The target is an ABM domain-containing protein from Acetobacteraceae. The site spans a helical stretch, nearby strands and a loop, and the binder is a nanobody.

Target sequence: MAKSLYATLKALPGKRETLRDLLTKLAGDVRVEPGCERFMVYTLASDPDLFHVEETYRNDAAFKAHMATEHGKVFNQTITPLVEGGGSEVVFLDAVI

Starting nanobody: QVQLVESGGALVQPGGSLRLSCAASGFTVEFLYDRWYRQAPGKEREWVATIIVVQGSTAYEDSVKGRFTISRDDARNTVYLQMNSLKPEDTAVYYCAKQSIYSTVRDDWNSWGQGTQVTVSS

All structures and effects on binding described here come from computation, not experiment. Residues are numbered sequentially along each chain, not by an antibody scheme. Every swap is in the binder, and each variant is compared with the working design, the best one so far.

Ile52 in CDR2 rests against the target's Asn76. Would the Ile52 to Ala variant bind better or worse than the starting design?

Result: Far worse, by prediction. The model finds no reliable placement for it. Alanine is probably too short to preserve the packing against the helix.

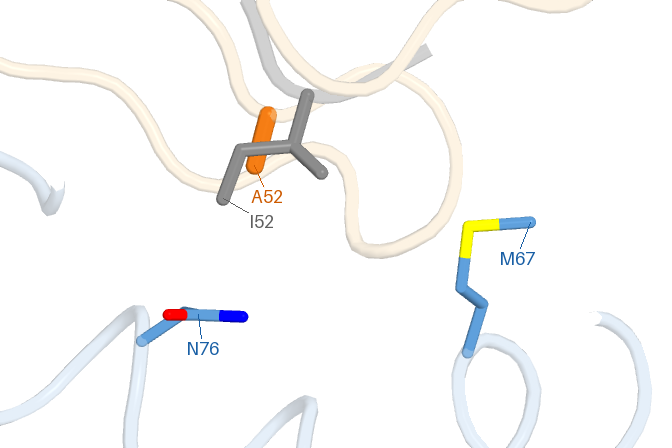
Ile52 to Ala near target Met67 and Asn76, with the old side chain gray, the new one orange and target residues blue. The close-ups each come from a single predicted structure, whose polar contacts are dashed; the discussion ignores those that don't recur across predictions.

Glu30 in CDR1 forms a salt bridge with target Lys64. Gln55 in CDR2 hydrogen-bonds to the target's Met67 backbone and Asn76, and lies against Lys73. Is it true that Glu30 to Asp with Gln55 to Asn would impair recognition?

Result: True, predicted recognition is impaired, and the pose is uncertain. Both swaps keep the chemistry but shorten the reach, which may strain these bonds. This variant cannot separate their effects.

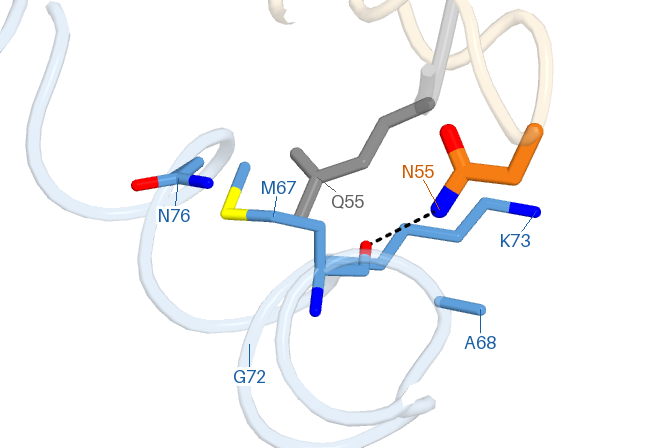
Gln55 to Asn, with target Met67, Lys73 and Asn76.

Thr104 in CDR3 only grazes target Val91, Phe92 and Asp94, while the binder's Gln55 bonds to the helical stretch. Does Gln55 to Leu with Thr104 to Phe raise binding?

Result: It doesn't; predicted binding falls sharply, with no dependable pose. Leucine cannot make glutamine's side-chain hydrogen bonds, though the bulky phenylalanine could also be responsible.

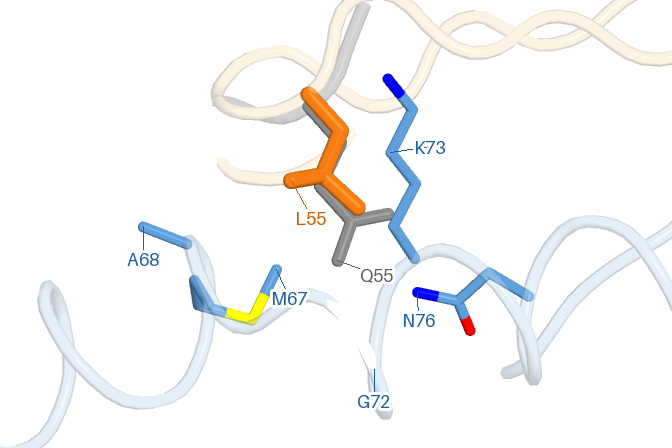
Gln55 to Leu, laid onto the earlier design's pose beside target Met67, Lys73 and Asn76.

Leu32 in CDR1 nestles among the target's Phe63, Met67, Val90 and Phe92. Would the Leu32 to Arg variant bind the target better or worse than the working design?

Result: Far worse in the model, which cannot settle on a pose. This patch is hydrophobic, and burying a long, charged side chain in it is likely to be costly.

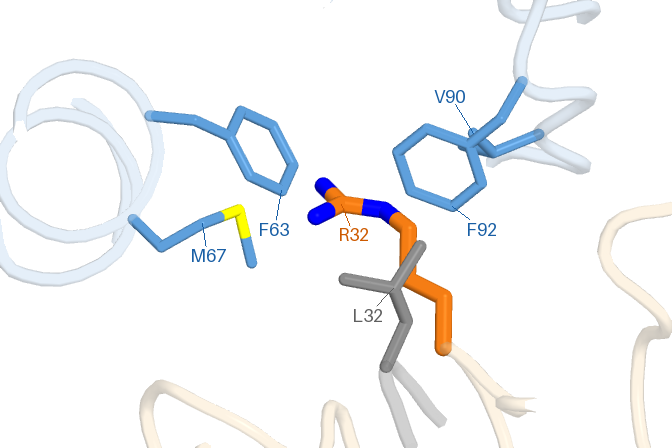
Leu32 to Arg among target Phe63, Met67, Val90 and Phe92.

Ser103 in CDR3 makes a backbone-to-backbone hydrogen bond with target Phe92. Ser103 to Gly would impair recognition: true or not?

Result: True, recognition is expected to suffer, and the binding geometry is unclear. Glycine has the backbone atoms for that bond, so the cost may come from a floppier loop.

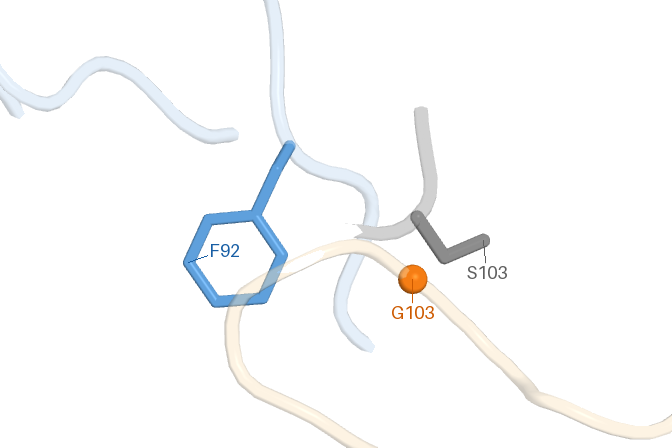
Ser103 to Gly beside target Phe92.

At the same position, where the backbone pairs with target Phe92, does Ser103 to Leu raise binding?

Result: It doesn't; it lowers computed binding, again without a trustworthy pose. Since both removing and enlarging the side chain hurt, a small polar residue may best support this loop's shape.

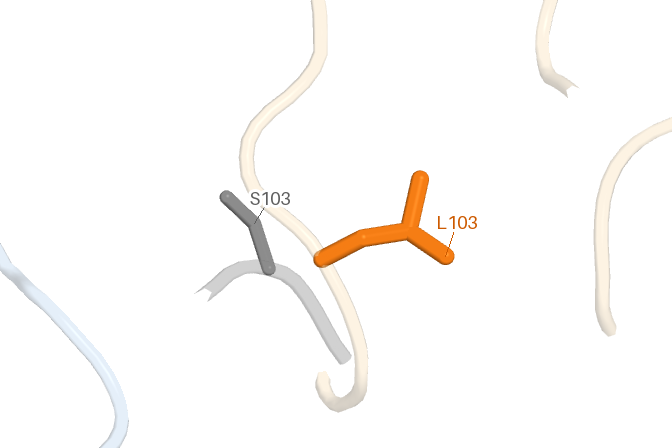
Ser103 to Leu, with no target residue close enough to draw.

Gln55 reaches the target's Met67, Lys73 and Asn76. Would a variant with only Gln55 to Asn bind better or worse than the working design?

Result: Worse, as modelled, and its placement is in doubt. Asparagine offers the same amide on a side chain one carbon shorter, which suggests that reach matters here.

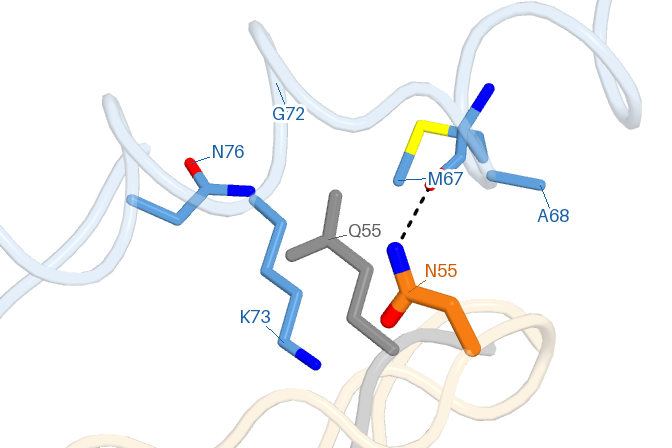
Gln55 to Asn alone, near target Met67, Gly72, Lys73 and Asn76.

Tyr33 in CDR1 leans on Val90 in a target strand. Is it true that Tyr33 to Gln would impair recognition?

Result: Not true; predicted recognition improves greatly, and Gln33 enters the working design. It merely brushes target Ser88. Elsewhere, binder Ile101 gains packing against target Met67, while binder Trp47 loses it against target Gly86. The tyrosine ring may crowd the strand, so that a slimmer residue lets the nanobody seat better.

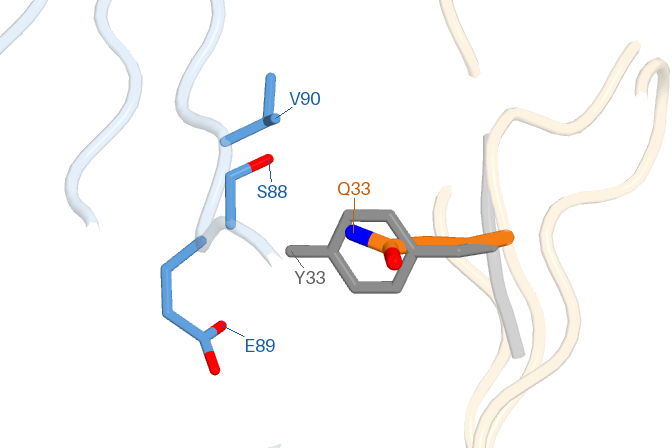
Tyr33 to Gln beside target Ser88, Glu89 and Val90.

Tyr102 in CDR3 makes only glancing contact with target Lys3, Asp60 and Lys64. Does Tyr102 to Asp raise binding?

Result: It doesn't; predicted binding is flat, and the swap is not kept. Asp102 just skims target Lys3 and forms no salt bridge, so neither side chain seems to contribute much.

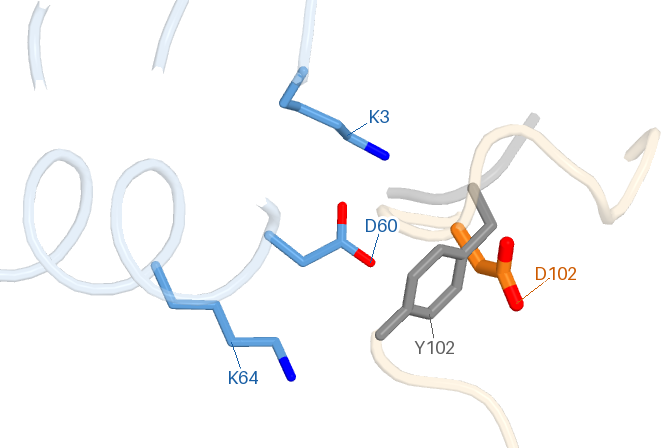
Tyr102 to Asp, with target Lys3, Asp60 and Lys64.

In CDR3, Trp109 lightly touches target Val90, and the binder's Asn110 has no lasting contact. Would a variant with Trp109 to Pro and Asn110 to Tyr bind better or worse?

Result: Better, by prediction, and both swaps are carried forward. Pro109 still only grazes Val90, while Tyr110 hydrogen-bonds to target Glu89. Tyrosine's longer reach is a plausible reason, but proline may also stiffen the loop, so neither gets sole credit.

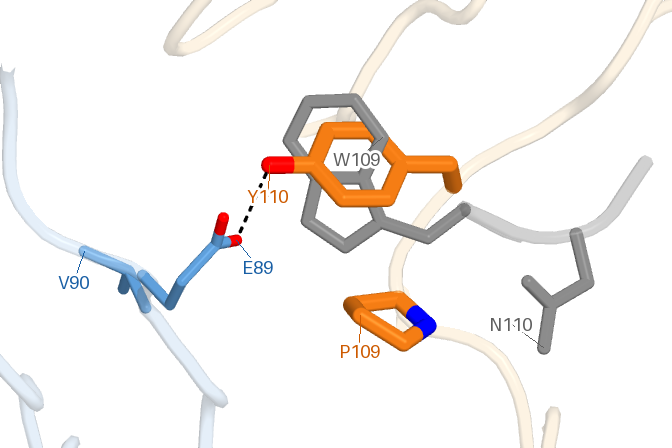
Trp109 to Pro and Asn110 to Tyr near target Glu89 and Val90.

Glu30 pairs with target Lys64. Ile101 in CDR3 now presses against target Phe63, Met67 and Phe92, and its backbone bonds to Lys3. Glu30 to Leu with Ile101 to Thr would impair recognition: true?

Result: True, modelled recognition is severely impaired, and no convincing pose emerges. Leucine cannot form the salt bridge, and threonine brings a smaller, more polar group to a hydrophobic patch. Either or both could explain the loss.

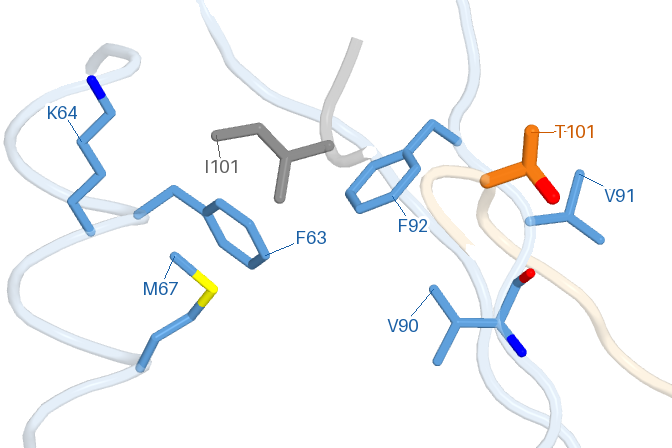
Ile101 to Thr, laid onto the earlier design's pose near target Phe63, Met67 and Phe92.

Gln55 still hydrogen-bonds to the target's Met67 backbone and Asn76. Does Gln55 to Ser raise binding?

Result: It doesn't; predicted binding drops steeply. Ser55 keeps the packing against target Lys73 but makes neither bond. The binder's Leu32, Ile52 and Val54 also lose their packing against target Phe92, Asn76 and Ala68, respectively. Glutamine appears to anchor its neighbours in a way that short serine cannot.

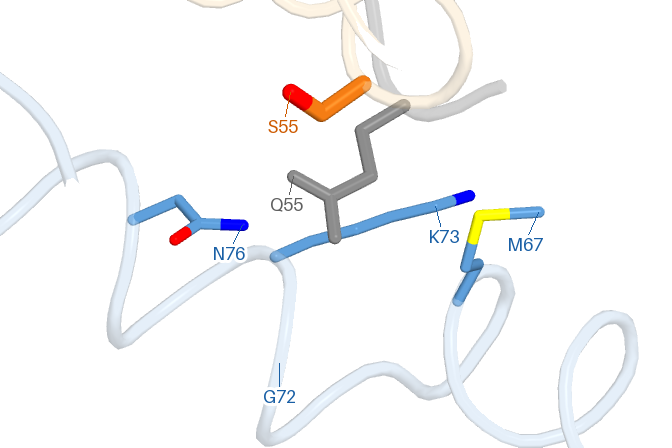
Gln55 to Ser, with target Met67, Gly72, Lys73 and Asn76.

Leu32 sits against target Met67, Val90 and Phe92, and Val54 in CDR2 against target Met67 and Ala68. Would a variant with Leu32 to His and Val54 to Ser bind better or worse?

Result: Worse, in the computed comparison. His32 keeps leucine's partners, Ser54 hardly reaches Met67, and binder Gln99 gains contact with target Phe92. Both swaps put polar groups against nonpolar surface, a likely cost that cannot be divided between them.

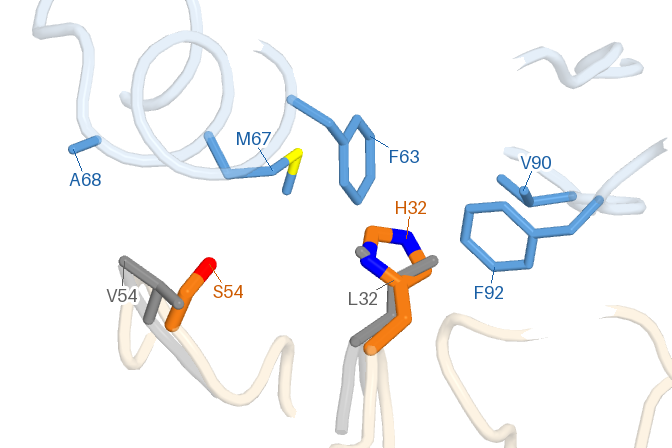
Leu32 to His and Val54 to Ser near target Met67, Ala68, Val90 and Phe92.

Ile101 covers target Phe63, Met67 and Phe92 while its backbone bonds to Lys3. Is it true that Ile101 to Ala would impair recognition?

Result: True, and the predicted loss is large. Ala101 keeps the backbone bond but none of the packing, which points to hydrophobic bulk as this position's main contribution.

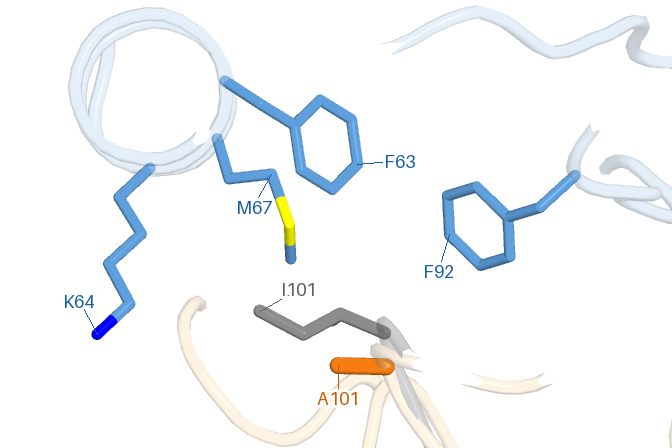
Ile101 to Ala among target Phe63, Lys64, Met67 and Phe92.

Asp34 in CDR1 has no consistent contact with the target. Does Asp34 to Glu raise binding?

Result: It doesn't; computed binding is about level, so Asp34 stays. Glu34 finds no steady partner either. Binder Ile101 loses its packing against target Phe92, apparently at little cost.

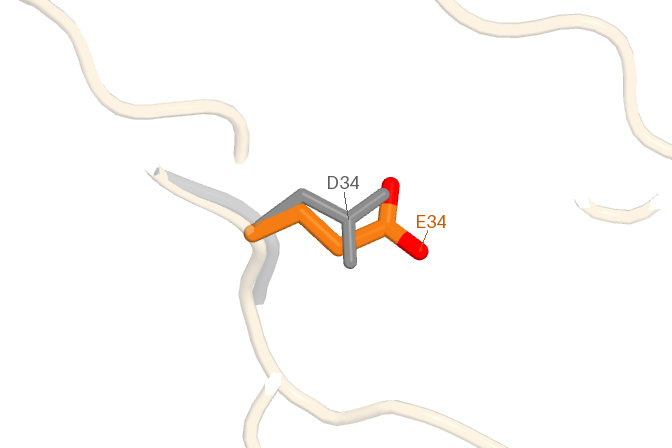
Asp34 to Glu, with no target residue near enough to show.

Thr104 sits at the fringe of target Phe92 and Asp94. Would the Thr104 to Glu variant bind better or worse?

Result: Neither; the prediction is about the same, and Thr104 remains. Glu104 only brushes Phe92, so its charge can probably stay in solvent.

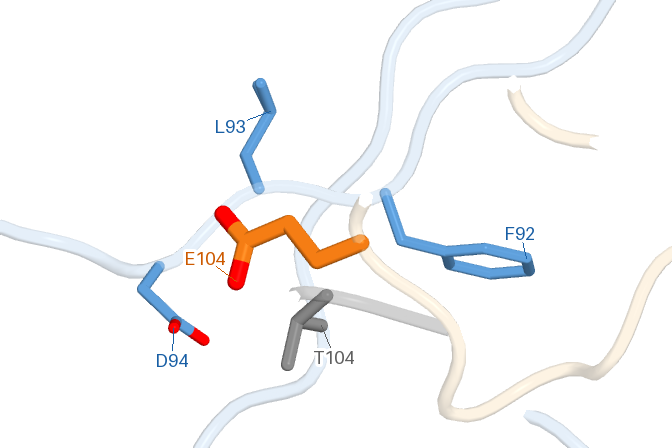
Thr104 to Glu beside target Phe92, Leu93 and Asp94.

Ser57 in CDR2 has faint contact with target Lys73 and Gln77. Ser57 to Val would impair recognition: true or not?

Result: Not true; recognition is predicted to improve, and Val57 joins the working design. It fits against target Asn76 and Gln77, although binder Ile101 loses its packing against target Phe92. The branched side chain probably fills space along the helix, where even polar residues offer carbon surface to lean on.

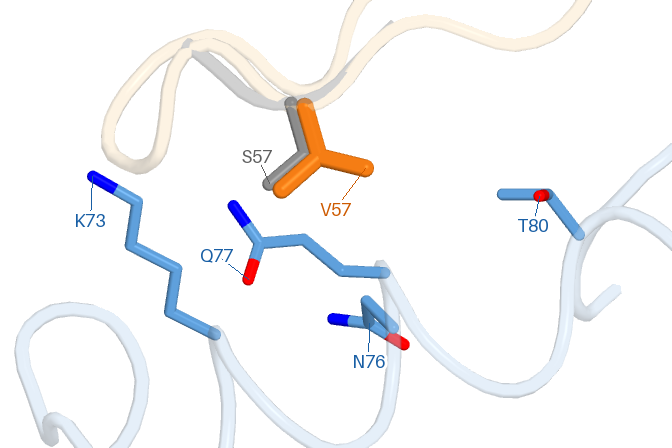
Ser57 to Val, with target Lys73, Asn76, Gln77 and Thr80.

Tyr102 skims target Lys3, Asp60 and Lys64, and the binder's Tyr110 hydrogen-bonds to target Glu89. Does Tyr102 to Asp with Tyr110 to Lys raise binding?

Result: It doesn't; it lowers expected binding. Asp102 only grazes Lys3, and Lys110 holds no steady contact despite a charge that complements Glu89. Because Tyr102 to Asp alone is neutral in an earlier design, losing Tyr110 is the likelier cause.

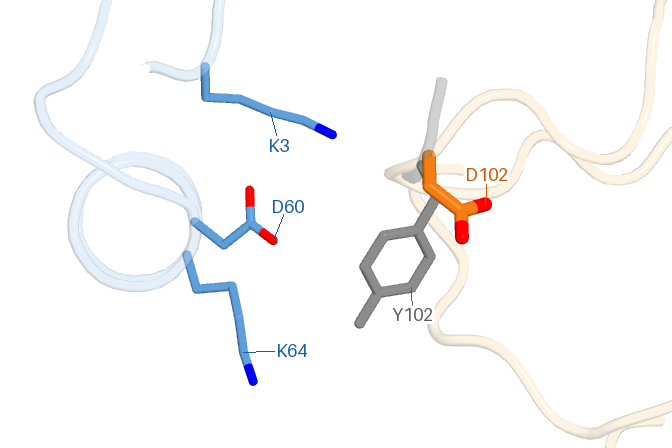
Tyr102 to Asp near target Lys3, Asp60 and Lys64.

Gln55 bonds to Met67 and Asn76 on the target's helical side, and Tyr110 to Glu89 on a target strand. Would a variant with Gln55 to Asn and Tyr110 to Asn bind better or worse?

Result: Far worse, by prediction, with no reliable pose to inspect. Gln55 to Asn alone costs less in the starting design, so weakening both parts of the interface may compound the damage, though the backgrounds differ.

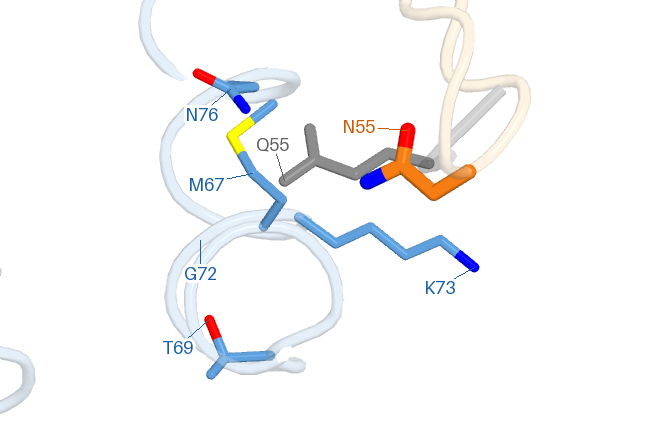
Gln55 to Asn beside target Met67, Thr69, Lys73 and Asn76.

The best design overall carries Tyr33 to Gln, Ser57 to Val, Trp109 to Pro and Asn110 to Tyr. It is predicted to bind far better than the start, and its interface is modelled with confidence.

Final nanobody: QVQLVESGGALVQPGGSLRLSCAASGFTVEFLQDRWYRQAPGKEREWVATIIVVQGVTAYEDSVKGRFTISRDDARNTVYLQMNSLKPEDTAVYYCAKQSIYSTVRDDPYSWGQGTQVTVSS

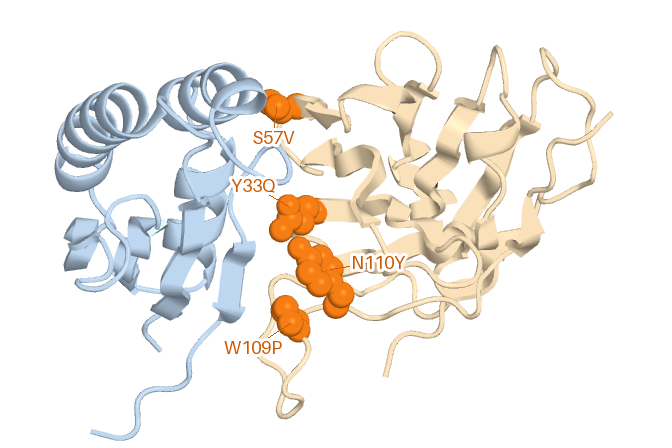
The whole final complex, with the target pale blue, the binder pale orange and side chains that differ from the start as orange spheres.

What does this target want from a binder? The predictions favor hydrophobic side chains of moderate size, Leu32 and Ile101, over the target's Phe63, Met67, Val90 and Phe92. Along the helical stretch they favor glutamine at binder position 55, long and polar enough to link the target's Met67 backbone and Asn76, with Ile52, Val54 and Val57 packing around it. Beside the strand they prefer glutamine to tyrosine at binder position 33, and Pro109 together with Tyr110, which reaches target Glu89. The final model also has salt bridges from binder Glu30 to target Lys64 and from binder Arg35 to target Glu89, though no variant tests either alone.

The predictions argue against shrinking the binder's Ile52, Gln55 or Ile101, putting arginine at 32, or making 32 and 54 polar together. They also prefer serine to glycine or leucine at 103, although its backbone bond is not among the final contacts. The single swaps tried at binder positions 34, 102 and 104, which have little or no contact with the target, leave predicted binding about the same.